The target is the penicillinase repressor from Bacillota.

Target sequence: MVKRLPDSELEIMMAIWSCEQPVTRMQIEEKLDREPKISATTVLSFLSRLEEKGFVTVTKEGKTNVYRARISKKEYLGEESKSILSRMYGSSLKNFVTAFYDGKQVSRDEIQELQDFLDTFKK

Starting minibinder: HILEAFFRRNGLTEDEIRELFSYMGTIEDSEAKLIALHSAPEPADQDEFERLFFRGMAANRAMMRAQRRILARLARERQ

Backbone model:
């Protein structure tokens, strides 16, 4: 049974699986299309974590590190595939709603109703 | 809808709310189609699976960009 990845690490793996392997860090960054752009240091940190977890291997081609998925997409996404987008989406919504708690216009009852609604995205 | 009312109360415009719900709809549609693809008796079409996953991911990132833009606007208006 393959370990479940945190969302940011899974996003890196999806980028690697979508490219013809092996891939460079720059190719991974281009696939991610994040705003603000994810820093090279942050991508390298995620790749290091994935290597430690046995999801990727790293080799050199010339002076450049290249990465290959050690765990296939099919192997990872078996039982998890149907909930992946739901969890990412739920996290984005929760973060956005949380930004308004400082607004002081959210009653305790409204907070509870919002949290109950947002919890429906954990399935 | 409680989320819609919450957004309106906190100063989102109707266009901003419509934009966010459009992205939410795309994400939900992509997820529903991925679930259907996974549950089908036929072997899954790998290209269709990737297309749906990255469509959902792109919509989620567009929603996050819109969310950041909205928060920046609201912060400026509080000045």
């Amino acid at each position: 049974m393959v370990k479940r990845l945190p969302d940011s690490e899974l996003e890196i793996m999806m980028a690697i699986w979508s490219c013809e392997q092996p891939v460079t860090r720059m190719q991974i960054e281009e696939k991610l299309d994040r705003e603000p752009k994810i820093s090279a240091t942050t991508v390298l940190s995620f790749l290091s974590r994935l290597e430690e977890k046995g999801f990727v291997t790293v080799t050199k081609e010339g002076k450049t590190n290249v990465y290959r998925a050690r765990i296939s997409k099919k192997e990872y996404l078996g039982e998890e595939s149907k909930s992946i987008l739901s969890r990412m989406y739920g996290s984005s919504l929760k973060n956005f709603v949380t930004a308004f708690y400082d607004g002081k216009q959210v009653s305790r009852d409204e907070i509870q109703e919002l949290q109950d609604f947002l919890d429906t995205f954990k399935k | 809808h409680i989320l819609e009312a919450f957004f309106r109360r906190n100063g989102l415009t109707e266009d901003e709310i419509r934009e966010l719900f459009s992205y939410m709809g795309t994400i939900e549609d992509s997820e529903a189609k991925l679930i259907a693809l996974h549950s089908a008796p036929e072997p899954a079409d790998q290209d269709e699976f990737e297309r749906l996953f990255f469509r959902g991911m792109a919509a989620n990132r567009a929603m996050m960009r819109a969310q950041r833009r909205i928060l920046a606007r609201l912060a400026r208006e509080r000045q």

All structures and binding changes here were computed, not measured.

The first variant combined Phe6Ala and Gln67Met. In the binder's first helix, Phe6 had packed against target Val97, Phe100, Val106 and Leu114, while Gln67 in the third helix lay against target Phe96. Computed binding was essentially unaltered, so the starting design stayed. Ala6 kept only target Phe100, Met67 added target Leu118, and the binder shifted. New packing may have offset the loss of the ring.

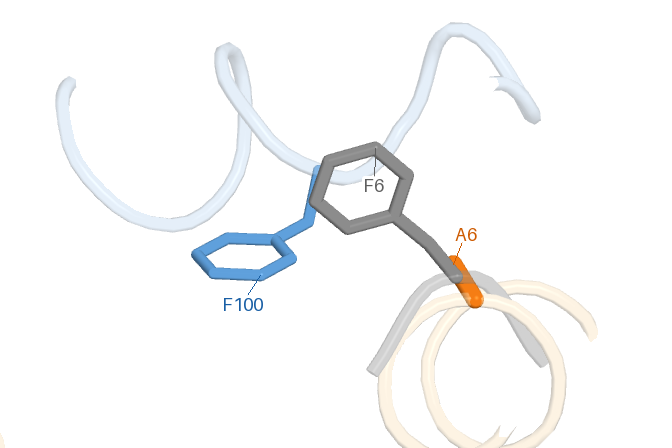
Phe6Ala near target Phe100, with the old binder laid onto the new pose, the old side chain gray, the new one orange and the target's residues blue. These views use one predicted model apiece and draw its polar contacts as dashes; the text goes by what most predictions agree on, which may be fewer bonds.

Phe54Asp replaced a third-helix ring that had rested on target Met14. Set against the starting design, this variant was a stronger predicted binder and was carried forward. Asp54 formed a salt bridge with target Lys73, which gave up its bridge to binder Glu50. With a lysine in reach, a carboxylate probably suited this spot better than a hydrophobic ring.

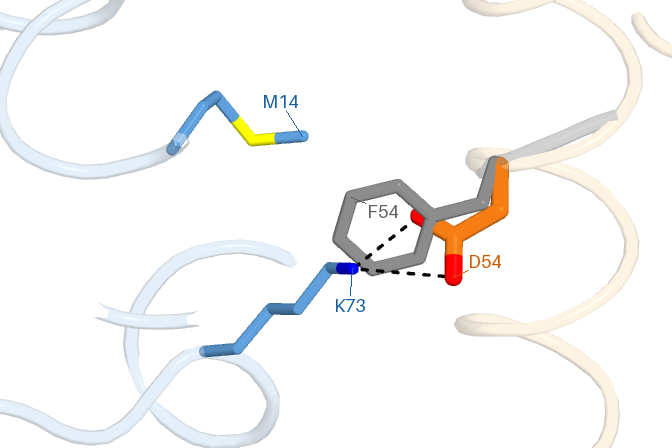
Phe54Asp with target Met14 and Lys73, the old binder laid onto the new pose.

Next came Phe6Met with Ile27Met. Phe6 sat in the hydrophobic patch around target Phe100, and Ile27 in the second helix touched target Leu85 and Tyr89. Affinity was estimated to be lower than that of the best design so far, and the pair was dropped. Met6 touched target Val97 and Glu113, while Met27 kept only Tyr89. Flexible methionines may have packed less snugly, but since alanine at position 6 had been tolerated in another pairing, losing that ring may not be the explanation.

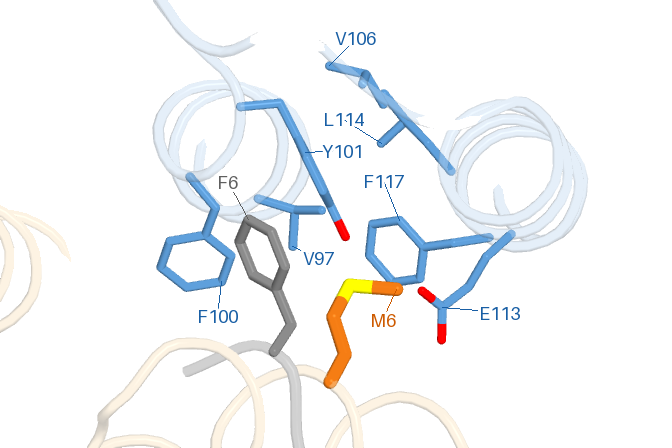
Phe6Met among target residues including Val97, Phe100, Glu113 and Leu114.

Met24Trp changed a second-helix residue that lay against target Tyr89 and Leu93. Predicted engagement of the target waned sharply, so methionine stayed. The variant could not be placed reliably on the target, leaving no new contacts to interpret. Plausibly the large, rigid indole did not fit where a slender chain had.

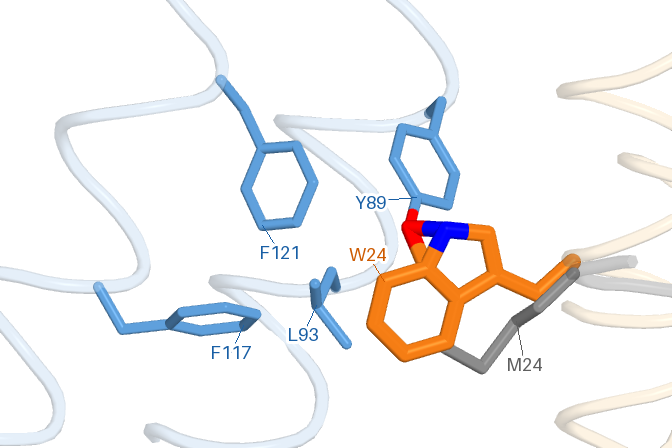
Met24Trp with target Tyr89, Leu93, Phe117 and Phe121.

Ser39Asp, also in the second helix, altered a residue with no lasting target contact. The computed verdict was neutral, and the swap was not kept. The aspartate found no steady partner either, which probably explains why the added charge mattered little.

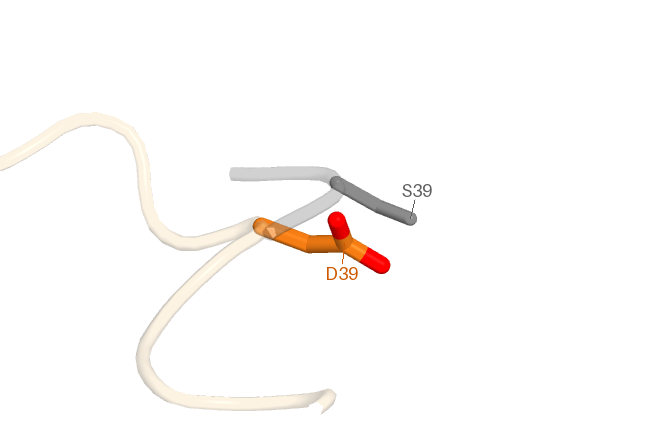
Ser39Asp, with no target residue close enough to draw.

Asn10Ile and Gln67Ile were tried together. Asn10 at the end of the first helix had touched target Phe100, and Gln67 target Phe96. Introduced into the best design so far, the pair produced a large predicted loss in binding and was discarded. No dependable bound arrangement emerged. Isoleucine branches close to the backbone and may have fitted poorly despite its hydrophobic neighbors, though either swap could have been responsible.

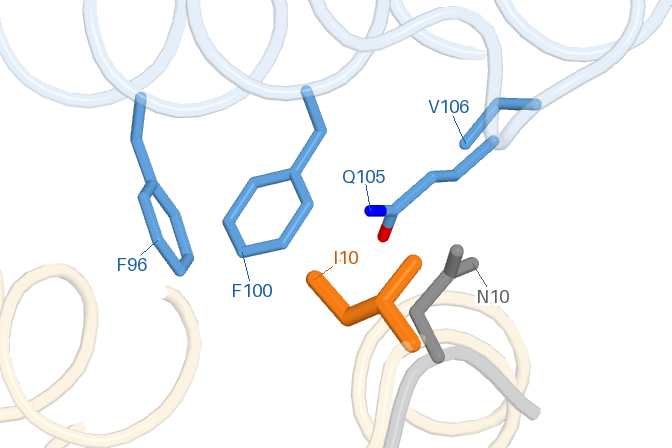
Asn10Ile with target Phe96, Phe100, Gln105 and Val106.

Glu31Lys came with Phe49Val. Glu31 in the second helix had touched target Leu85 and hydrogen-bonded to Ser86, while Phe49 in the third only grazed target Gly78 and Ser81. Tighter binding was computed, making this the best design so far. Lys31 lay against the same residues and hydrogen-bonded to the backbone of target Phe121, and Val49 remained marginal. Binder Glu28 also reached Phe121, and binder Glu50 gained salt bridges to target Lys73 and Lys74. These added contacts may explain the gain, which cannot be assigned to one swap.

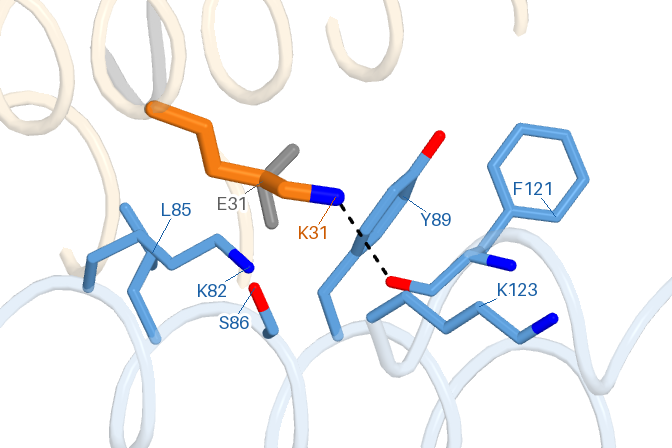
Glu31Lys with target residues including Leu85, Ser86 and Phe121.

Leu20Phe and Met63Val changed a second-helix contact with target Phe96 and a third-helix contact with target Tyr89 and Leu93, respectively. Set against the best design so far, the variant was a far weaker predicted binder and was dropped. Phe20 added target Leu93, but Val63 hardly reached Tyr89. Binder Met24 lost Leu93, and binder Glu28 lost its hydrogen bond and packing with Tyr89. Enlarging one side chain while shortening the other apparently upset a closely fitted cluster.

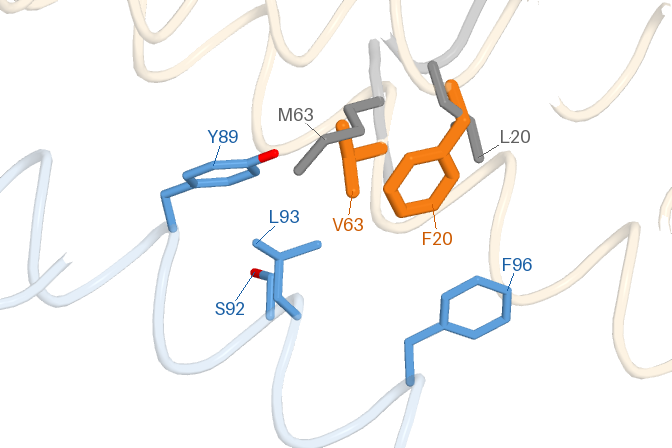
Leu20Phe and Met63Val with target Tyr89, Ser92, Leu93 and Phe96.

Gln46Pro and Met64Lys both fell in the third helix, where Gln46 had brushed target Lys74 and Gly78, and Met64 had rested on target Ser92. Affinity was estimated to be higher, and both swaps were carried forward. Pro46 still brushed Lys74 and Lys64 still met Ser92, so their own contacts explain little. Binder Glu50 gained packing against target Lys74 and Leu77, while binder Phe53 lost target Leu85. Proline often suits the beginning of a helix and may have helped settle this one.

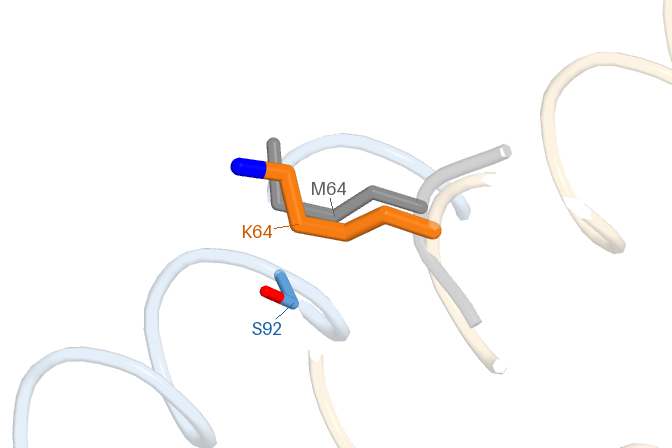
Met64Lys beside target Ser92.

Glu14Asp shortened a second-helix side chain that had no regular partner on the target. Modelled engagement persisted about unchanged, and Glu14 stayed. Asp14 likewise made no lasting contact, so a swap that preserved the charge presumably had little to disturb.

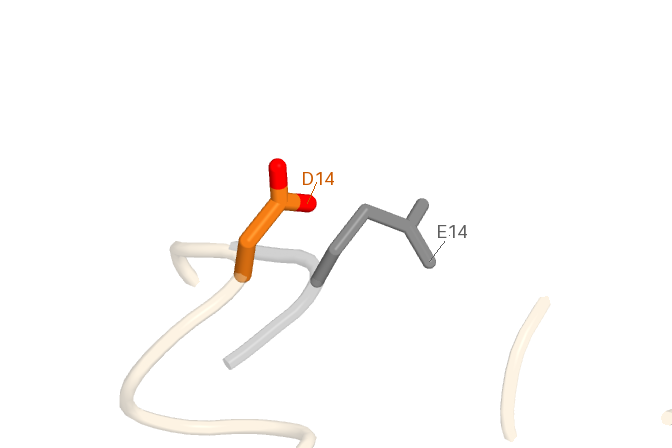
Glu14Asp, with no target residue near enough to show.

Phe53Tyr was paired with Gly56Met in the third helix. Phe53 had nestled among target Met14, Lys73, Leu77, Ser81 and Ile84, and Gly56 had just skimmed target Leu85. The predicted verdict was a large loss, and neither swap was kept. The complex could not be modelled with confidence. A hydroxyl in a largely nonpolar pocket, or a long side chain where there had been none, could each have prevented a close approach.

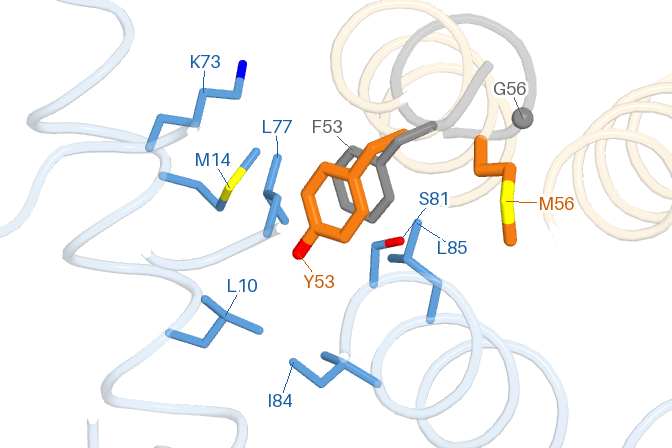
Phe53Tyr and Gly56Met with target residues including Met14, Leu77, Ile84 and Leu85.

Leu12Lys changed the loop between the first two helices, where leucine lay against target Phe96 and Phe100. Introduced into the best design so far, it produced a large loss in predicted binding and was rejected. Lys12 touched only Phe96, binder Ile70 lost its contact with that ring, and binder Lys31 lost its hydrogen bond to target Phe121. This single swap suggests that the two rings need a nonpolar cover, and that a charge is costly to pull out of water beside them.

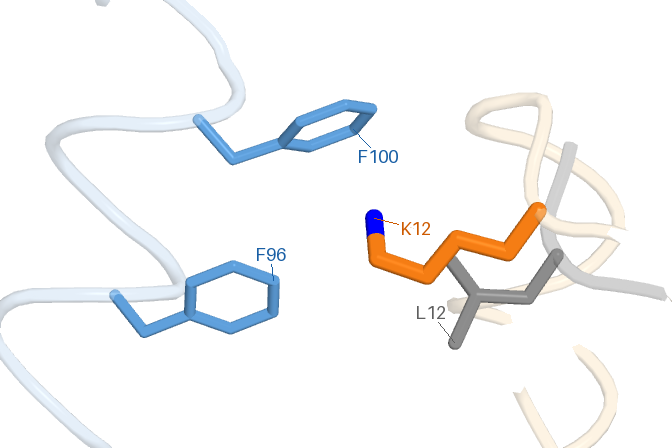
Leu12Lys with target Phe96 and Phe100.

Phe53Gln and Ile70Glu replaced two third-helix residues, the ring in the pocket by target Met14 and an isoleucine on target Phe96. Much weaker binding was computed, so both original residues stayed. Gln53 kept only target Leu77 and Ser81, and Glu70 scarcely met Phe96. Binder Arg65 and Arg68 picked up target Asp33, but this apparently could not make up for putting polar groups on two hydrophobic patches.

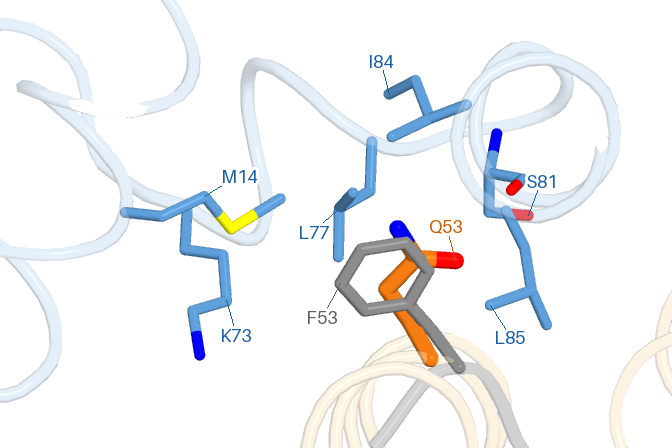
Phe53Gln with target Met14, Lys73, Leu77, Ser81, Ile84 and Leu85.

Thr26Ile came with Lys64Met. Thr26 in the second helix had no persistent target contact, and Lys64 lay on target Ser92. Set against the best design so far, the variant was a roughly equivalent predicted binder and was not adopted. Ile26 found no partner, and Met64 kept Ser92. Position 64 thus seemed to accept either long side chain, hinting that Pro46 had mattered more in the earlier pair.

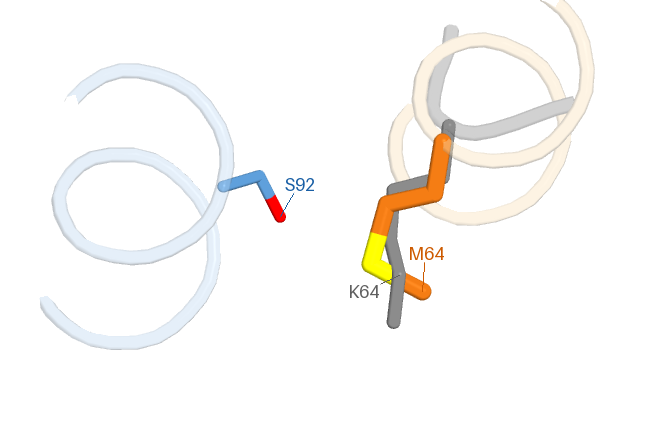
Lys64Met beside target Ser92.

Leu34Tyr and Asn60Thr followed. Leu34 in the second helix had packed against target Ser81 and Lys82, and Asn60 in the third had hydrogen-bonded to target Ser92. Affinity was estimated to be lower, and the pair was set aside. Tyr34 kept the same neighbors, but binder His38 lost contacts with target Gly78 and Glu79. Thr60 only grazed target Met88 and Tyr89, and Ser92 bonded to binder Gln67 instead. Tyrosine's bulk, threonine's shorter reach or both may have been the cause.

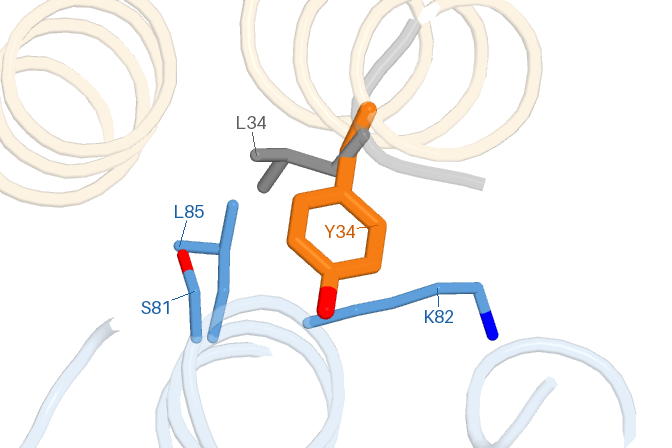
Leu34Tyr with target Ser81, Lys82 and Leu85.

Lys31Leu was combined with Pro46Gln. Lys31 had touched target Leu85 and Ser86 and bonded to the Phe121 backbone, while Pro46 brushed target Lys74. Predicted engagement waned, so Lys31 and Pro46 stayed. Leu31 added target Lys82 but could not make the hydrogen bond, and Gln46 remained peripheral. Binder Glu28 lost target Phe121, and binder Glu50 lost target Leu77. Both contacts had arrived with earlier gains, so either swap could have contributed.

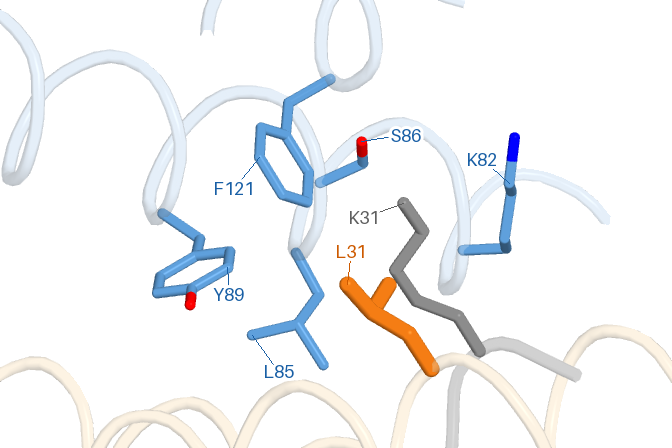
Lys31Leu with target Lys82, Leu85, Ser86, Tyr89 and Phe121.

Lys31Arg changed the same lysine, alongside Leu74Ile at a third-helix contact with target Phe100. The computed verdict was neutral, and the pair was not kept. Ile74 still met Phe100, while Arg31 touched only target Ser86. The hydrogen bond to target Phe121 therefore seemed dispensable, and positive charge at binder position 31 may have mattered more.

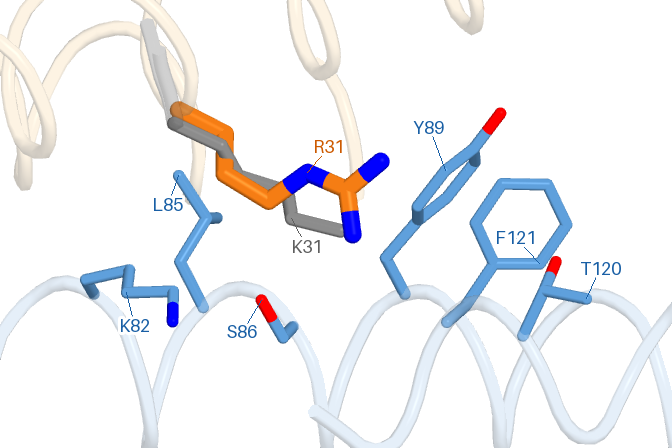
Lys31Arg with target residues including Leu85, Ser86 and Phe121.

The best design overall carried Glu31Lys, Gln46Pro, Phe49Val, Phe54Asp and Met64Lys. It was predicted to bind far better than the start, with a confidently modelled interface.

Final sequence: HILEAFFRRNGLTEDEIRELFSYMGTIEDSKAKLIALHSAPEPADPDEVERLFDRGMAANRAMKRAQRRILARLARERQ

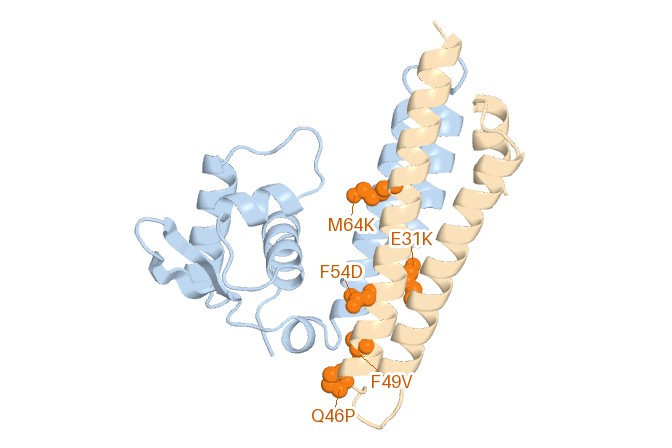
The whole final complex, with the target pale blue, the binder pale orange and the side chains that differ from the start as orange spheres.

For this target, the predictions favor closely fitted nonpolar side chains over its hydrophobic patches. Binder Leu12, Leu20, Ile70, Leu71 and Leu74 covered target Phe96 and Phe100, with the clearest evidence for Leu12. Binder Met24, Ile27 and Met63 surrounded target Tyr89, and binder Phe53 filled the pocket by target Met14 and Ile84. Binder Phe6 packed widely too, although it was replaceable in one pairing.

Around that core, the predictions favor an acid at binder position 54, joining Glu50 opposite target Lys73. On the weaker evidence of paired swaps, they also favor a positive residue at 31, proline at 46, and keeping binder Asn10, Leu34, Gly56 and Asn60. Binder positions 14, 26, 39 and 64 tolerated the swaps tried.

What the predictions disfavor is charge against the target's aromatic pair, much more bulk at binder position 24, and probably a polar group at 53 or a shorter side chain at 63. Added hydrophobicity alone was no dependable route to tighter predicted binding, most likely because each side chain also had to fit its space.